# Nanobody replacements against an FeS cluster biogenesis protein

The target is an FeS cluster biogenesis domain-containing protein from a SAR202 cluster bacterium.

Target sequence: MLFKVTNEALAALHHGRVDEGHPEDQVMRVIWDEDDLAFELDFPDMMDMVYKWEGVPVLLVDPEMNRDFGDMTLDVTAQDGTFNFFMTEDESDDEA

Starting nanobody, numbered sequentially along the chain: EVQLVESGGGLVQAGGSLRLSCVASGIGASLDNMAWYRQPPGNERDWVATINNGFKIYADSVKGRFTVSRDNAKNTLYLQMNSLEPEDTATYYCWDRDRKIWGQGTLVTVSS

Backbone model:
């Protein structure tokens, strides 16, 4: 199973990266920090899954995150000019 | 020393809305890396939402209904709760993820 990221979420991550001026050698990582999900800027590691928007790295997912959340999809909604991220379970009975 | 004080809890009918506030005070207070949690009566504390600098991520159970925001000028973190359900009944806490500090909590009761 592979952790999924919608195109909308990739675009929003890229928009935030540009807007906040993230360092060229760092990329947002989604992490599970005990009981919550969070984003953290980090250096890419060779074991990371790297998600890109139009060739630009925008999200890192490490092997542990992918193992634990491989049936999940990172999505986003836009509200009042901000992007609100969330993860949903991949539901086989809904079949997109 | 940094302190967090939540407010805005109360009794509301299902389908209603509330906005919770979390005021950070003290030298060095910041809202860069914060979360909301809730503890239903007799249950463990559950994660609700995290805000990291401008990036927001939500628990699936509250997506589309809850919105986290902040006003850095007032050192205040907000949780806007819409379409409340009885299952949202809990004490809500803000959590400073950097300093490892909890607020005192504010009780939200949603009646059917």
């Amino acid at each position: 199973m592979l952790f999924k990221v919608t195109n909308e979420a990739l675009a929003a991550l890229h928009h935030g990266r540009v807007d906040e001026g993230h360092p060229e050698d760092q990329v947002m990582r989604v992490i599970w920090d005990e009981d919550d999900l969070a984003f953290e800027l980090d250096f890419p590691d060779m074991m990371d899954m790297v998600y890109k928007w139009e060739g630009v790295p925008v999200l890192l997912v490490d092997p542990e995150m992918n193992r634990d959340f491989g049936d999940m999809t990172l999505d986003v909604t836009a509200q009042d000019g901000t992007f609100n991220f969330f993860m949903t379970e991949d539901e086989s009975d809904d079949e997109a | 020393e940094v302190q967090l004080v939540e407010s805005g809890g109360g009794l509301v009918q299902a389908g209603g809305s509330l906005r919770l506030s979390c005021v950070a005070s003290g030298i060095g207070a910041s809202l860069d890396n914060m979360a909301w949690y809730r503890q239903p009566p007799g249950n463990e504390r559950d994660w609700v939402a995290t805000i990291n600098n401008g990036f927001k991520i939500y628990a699936d159970s509250v997506k589309g209904r809850f919105t986290v925001s902040r006003d850095n000028a007032k050192n205040t973190l907000y949780l806007q709760m819409n379409s409340l359900e009885p299952e949202d009944t809990a004490t809500y806490y803000c959590w400073d993820r950097d300093r490892k500090i909890w607020g005192q909590g504010t009780l939200v009761t949603v009646s059917s």

All structures and changes in binding described here are computed predictions, and none has been checked by measurement.

## CDR3 and the middle of CDR2

What happens when the binder's CDR3 changes from R to T at position 97?

This candidate is expected to be a far weaker binder than the parent sequence, meaning the best design so far, which stays in place. R97 forms salt bridges with target D33 and D36, whereas the threonine version cannot be placed reliably on the target. A short, neutral side chain probably lacks both the reach and the charge to pair with these aspartates.

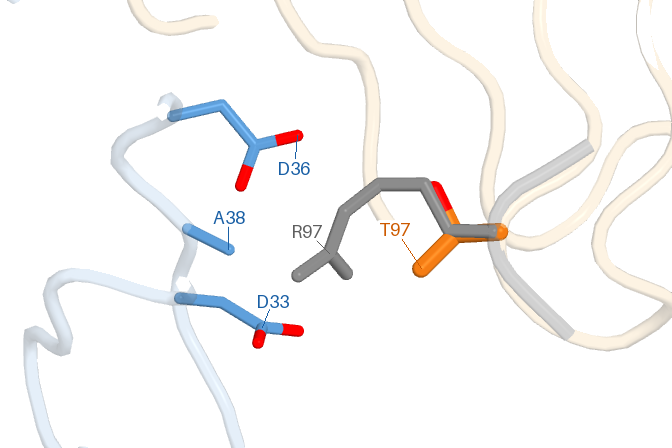
R (gray) to T (orange) at position 97, overlaid on the parent pose, with target D33, D36 and A38 in blue. Dashes in these pictures mark polar contacts in a single prediction; some don't hold up in repeat predictions, and the text doesn't count them.

How does F to H at position 55, in CDR2, affect the design?

It ranks far worse, so F55 stays. The phenylalanine lies against target L13, G16, E20, H22, M28, F39 and F85, while histidine yields no dependable model of the complex. Histidine keeps a ring, but a smaller, more polar one that likely suits this largely hydrophobic pocket poorly.

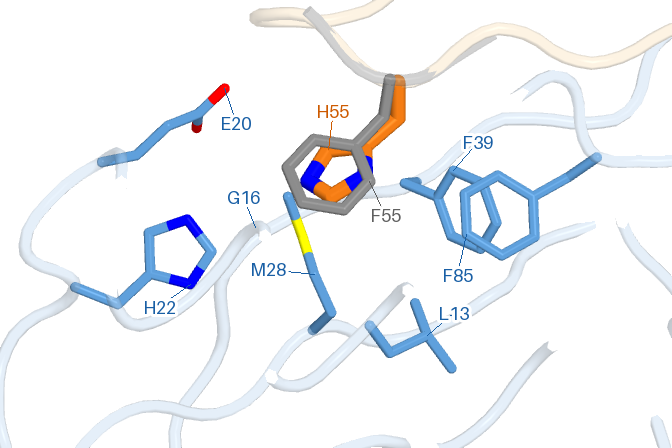
F to H at position 55, overlaid on the parent pose among target L13, M28, F39 and F85.

What follows from G to A at position 54, also in CDR2?

The replacement is predicted to impair binding and is dropped. G54 only grazes target E20, and with alanine the binding arrangement is uncertain. So faint a contact explains little, though the loop may need glycine's small size or backbone freedom.

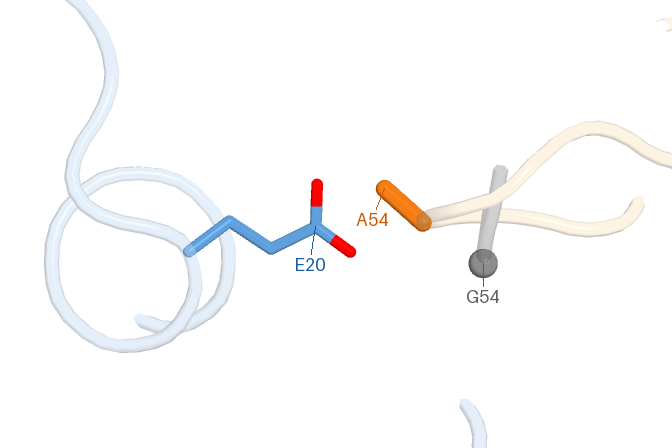
G to A at position 54, beside target E20.

And G to E at position 54?

This candidate underperforms in silico and is set aside. No trustworthy pose shows what replaces glycine's light touch on target E20. Glutamate could repel that residue, but neutral alanine also ranks worse, so the loss of glycine is the simpler inference.

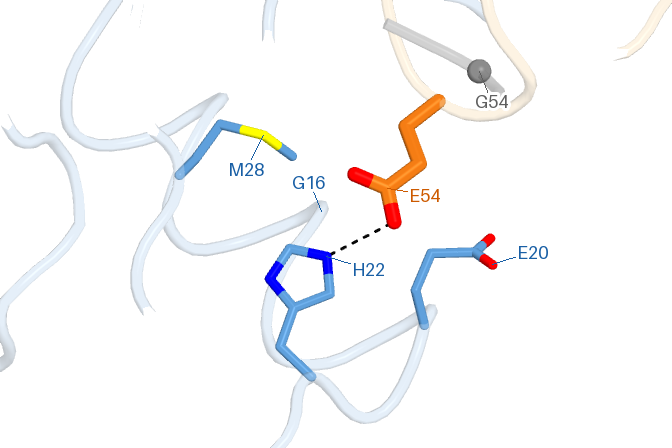
G to E at position 54, with target G16, E20, H22 and M28.

In CDR3, what does W to D at position 95 do?

It is predicted to be very harmful, and W95 is retained. The tryptophan has only marginal contact with target D36, and the aspartate candidate has no well-defined pose. That contact hardly accounts for so large an effect, so the ring may instead support the binder's own surface.

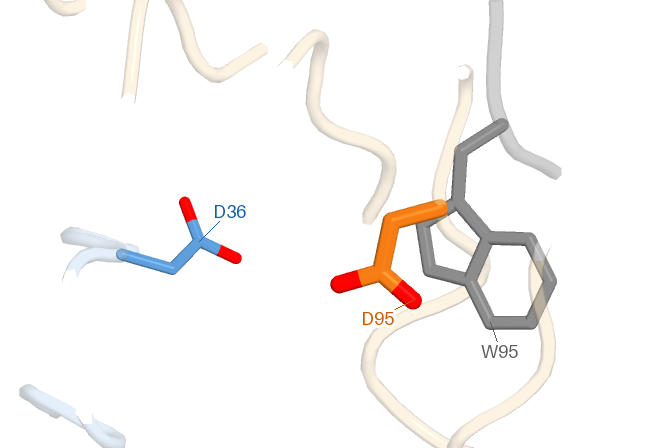
W to D at position 95, near target D36.

## Along CDR2

How does I to N at position 57 fare?

A much weaker binder is expected, so the parent sequence stands. I57 nestles against target L37, F39 and F85, while the asparagine version finds no convincing placement. Asparagine is similar in size, which suggests that its polar amide is the problem among these nonpolar side chains.

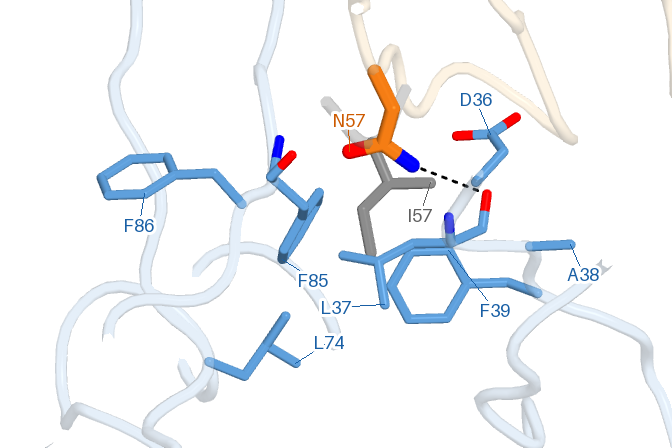
I to N at position 57, with target L37, F39, F85 and their neighbors.

What is the effect of Y to I at position 58?

The candidate ranks worse and is not kept. Y58 rests on target N84, hydrogen-bonds to it, and shares a backbone hydrogen bond with target F85. Isoleucine's contacts cannot be assigned with confidence, but its branching close to the backbone may fit awkwardly beside this target strand.

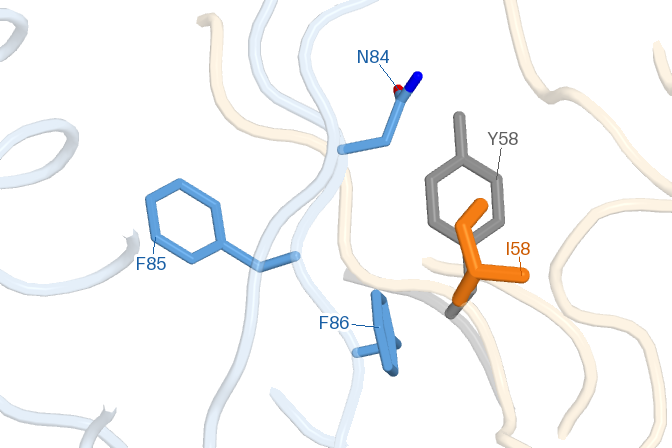
Y to I at position 58, alongside target N84, F85 and F86.

Where does G to L at position 54 rank?

It ranks far worse, and glycine remains. Glycine's slight contact with target E20 gives way to an uncertain complex. Leucine does more predicted harm than alanine or glutamate, perhaps because a bulky, branched side chain is especially hard to fit at this point in the loop.

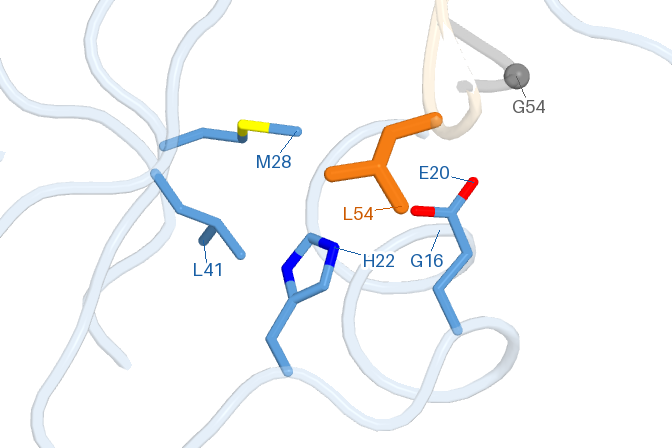
G to L at position 54, superimposed on the parent pose near target E20, H22, M28 and L41.

What comes of F to V at position 55?

Binding is predicted to be greatly impaired, and the replacement is discarded. Phenylalanine spans the pocket from target L13 and G16 in a helix to F39 and F85 in the strands, but valine gives no reliable pose. Being hydrophobic is apparently insufficient, as valine is probably too short to fill the space.

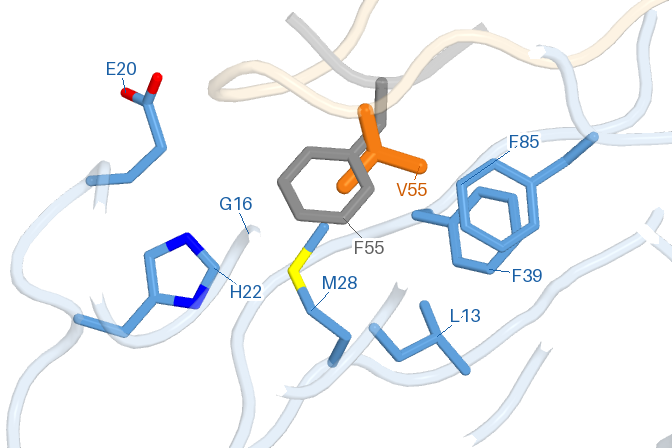
F to V at position 55, surrounded by target L13, G16, M28, F39 and F85.

What about I in that spot, that is, F to I at position 55?

This candidate also underperforms by a wide margin in silico, leaving F55 in place. Its position on the target is unresolved, so phenylalanine's packing on target M28, F39 and F85 has no clear counterpart. Together, histidine, valine and isoleucine suggest that the pocket prefers a side chain that is at once large, flat and nonpolar.

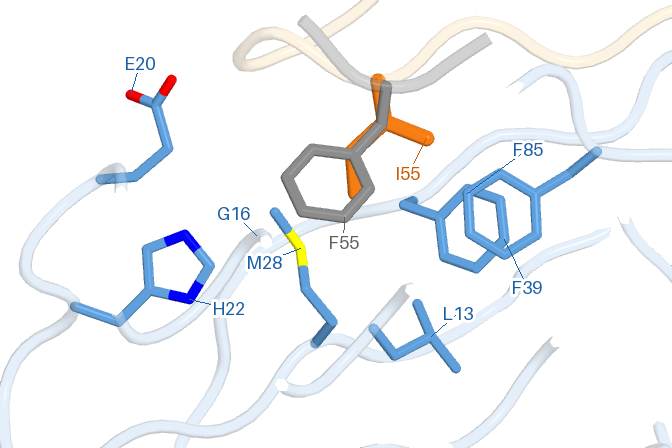
F to I at position 55, with target L13, H22, M28, F39 and F85.

How does the design respond to I to R at position 57?

It is expected to be a far weaker binder, so arginine is rejected. Isoleucine's contacts with target L37, F39 and F85 are replaced by no credible arrangement. Burying a long, charged side chain there would likely cost its interactions with water and return little.

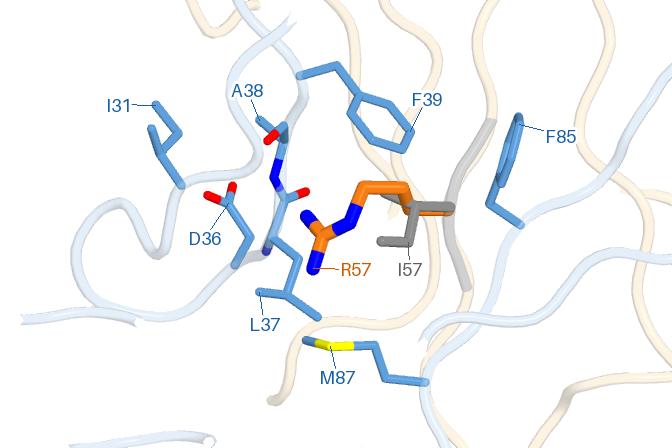
I to R at position 57, laid over the parent pose with target I31, L37, F39 and F85.

What does N to Q at position 52 bring?

The replacement is predicted to be very harmful and is not carried forward. N52 sits against target A38 and F39 and hydrogen-bonds to the backbone of F39, whereas the glutamine candidate cannot be positioned confidently. The amide is the same, but an extra methylene may push it out of hydrogen-bonding geometry.

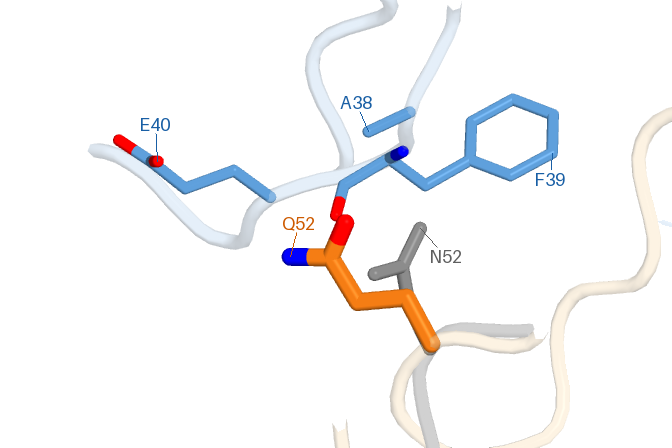
N to Q at position 52, overlaid on the parent pose beside target A38, F39 and E40.

## CDR1 and CDR3

How does A to V at position 35, in CDR1, compare with the parent sequence?

It ranks worse, so alanine stays. A35 just brushes target D36, and valine leaves the pose in doubt. The contacts offer no clear reason, although the added methyl groups might crowd nearby residues.

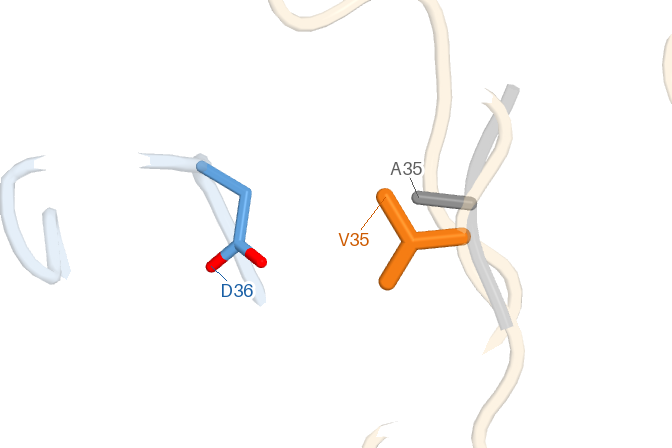
A to V at position 35, near target D36.

What happens with W to N at position 95, in CDR3?

Asparagine is predicted to impair binding severely and is dropped. Tryptophan's glancing contact with target D36 gives way to an unsettled complex. Since neutral asparagine fares as poorly as aspartate, charge repulsion alone is unlikely to explain this position.

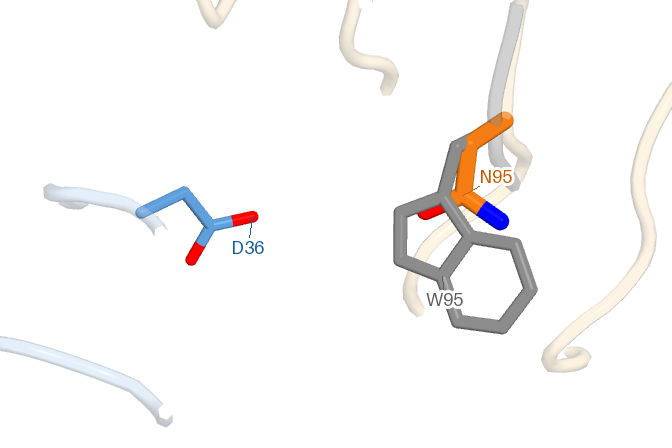
W to N at position 95, superimposed on the parent pose with target D36.

What results from R to E at position 97?

The candidate ranks far worse, and R97 is kept. Glutamate cannot make arginine's salt bridges to target D33 and D36, and no dependable alternative pose emerges. Repulsion may contribute, but the threonine result suggests that losing arginine is already costly.

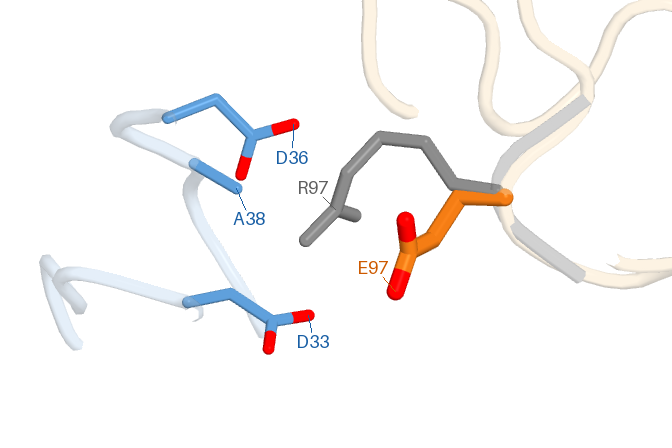
R to E at position 97, laid over the parent pose near target D33, D36 and A38.

How does W to H at position 95 turn out?

It is predicted to be harmless, ranking about level with the parent sequence, which keeps W95. Tryptophan scarcely meets target D36, and histidine makes no consistent target contact. Set beside aspartate and asparagine, this suggests that an aromatic ring matters here, possibly for the binder's own structure.

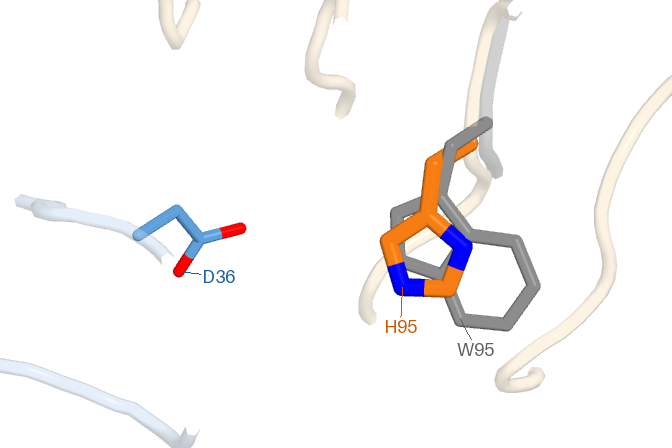
W to H at position 95, with target D36.

## The C-terminal side of CDR2

What is predicted for I to E at position 57?

It underperforms heavily in silico, so isoleucine remains. Where I57 packs against target L37, F39 and F85, glutamate gives no reliable placement. Neutral polar, positive and negative replacements all rank far worse, pointing to a need for nonpolar surface.

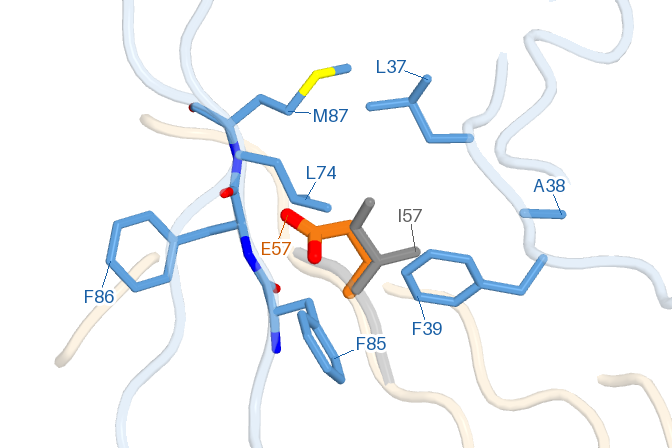
I to E at position 57, overlaid on the parent pose among target L37, F39, L74 and F85.

How does K to V at position 56 fare?

This candidate is expected to be a far stronger binder and becomes the parent sequence. K56 leans on target N84 and shares a backbone hydrogen bond with target F85. Valine keeps that bond without the N84 packing, and binder N53 gains a backbone hydrogen bond to target H22. Valine favors extended backbone conformations, so it may steady this stretch of CDR2 for pairing with the target strand. The contacts alone do not fully explain the size of the gain.

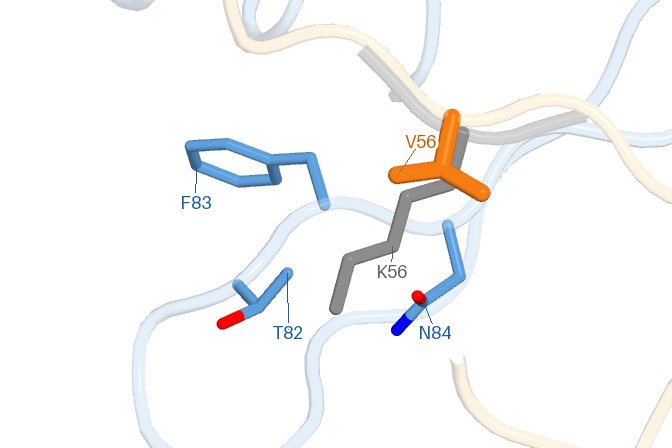
K to V at position 56, alongside target T82, F83 and N84.

With V56 in place, what does Y to L at position 58 do?

It is predicted to improve binding and is carried forward. Leucine gives up tyrosine's hydrogen bond to target N84 but retains the packing there and the backbone bond to target F85. Elsewhere, binder V56 now touches target N84, binder K63 hydrogen-bonds to the backbone of target M87, and binder T67 meets target Q79. Binder Y37 loses its packing on target D36.

Leucine may let the binder settle closer along the strand, being smaller than tyrosine and branching farther from the backbone than isoleucine. Isoleucine was tried with K56 still present, however, so shape may not be the only difference.

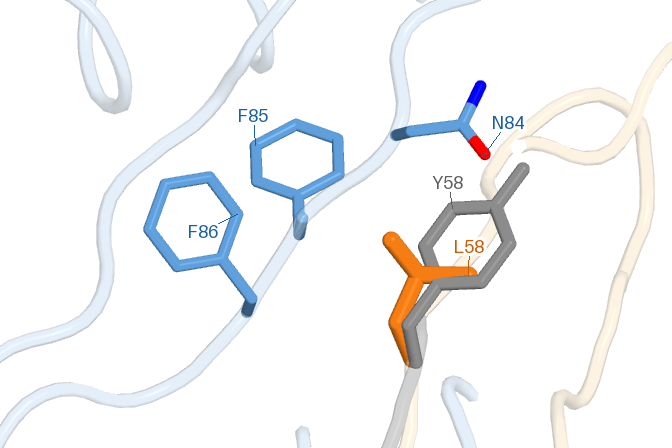
Y to L at position 58, beside target N84, F85 and F86.

## The whole interface

The best design combines K to V at position 56 with Y to L at position 58. It ranks far better than the starting nanobody, and its interface is predicted with confidence.

Final sequence: EVQLVESGGGLVQAGGSLRLSCVASGIGASLDNMAWYRQPPGNERDWVATINNGFVILADSVKGRFTVSRDNAKNTLYLQMNSLEPEDTATYYCWDRDRKIWGQGTLVTVSS

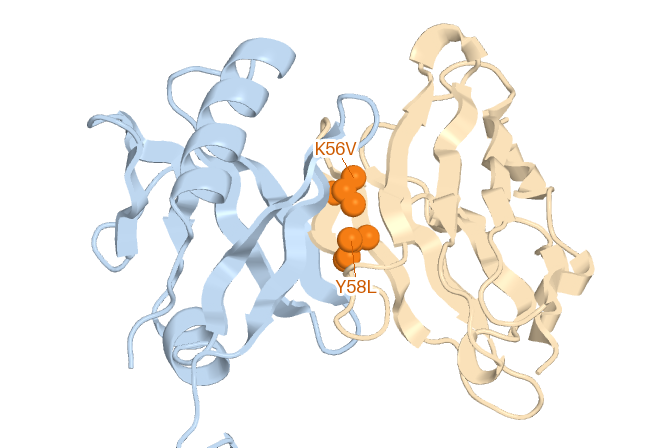
The final complex, with the target pale blue, the binder pale orange and the replaced side chains V56 and L58 as orange spheres.

The predictions favor a binder that engages this target mainly through CDR2. Position 55 needs a large, nonpolar ring for the pocket lined by target L13, M28, F39 and F85, and position 57 needs a hydrophobic side chain against target L37, F39 and F85. Valine at 56 and leucine at 58 suit the backbone pairing with the target strand around F83 to F85. Binder T50 and N52 hydrogen-bond to the backbone of target L37 and F39, respectively, and asparagine's shorter reach is preferred at 52.

Outside CDR2, the models favor arginine at 97 for its salt bridge to target D36, and an aromatic ring at 95. The framework also contributes contacts, untested by replacement: binder Y37 and W47 meet target D36, binder K63, T67 and V68 lie along the target strands from Q79 to M87, and binder R70 forms a salt bridge with target E20.

The predictions argue against smaller or more polar residues at 55, polar or charged ones at 57, aspartate or asparagine at 95, and loss of the positive charge at 97. They also disfavor isoleucine at 58, at least alongside K56, and added bulk at G54 or A35, even though these small residues hardly contact the target.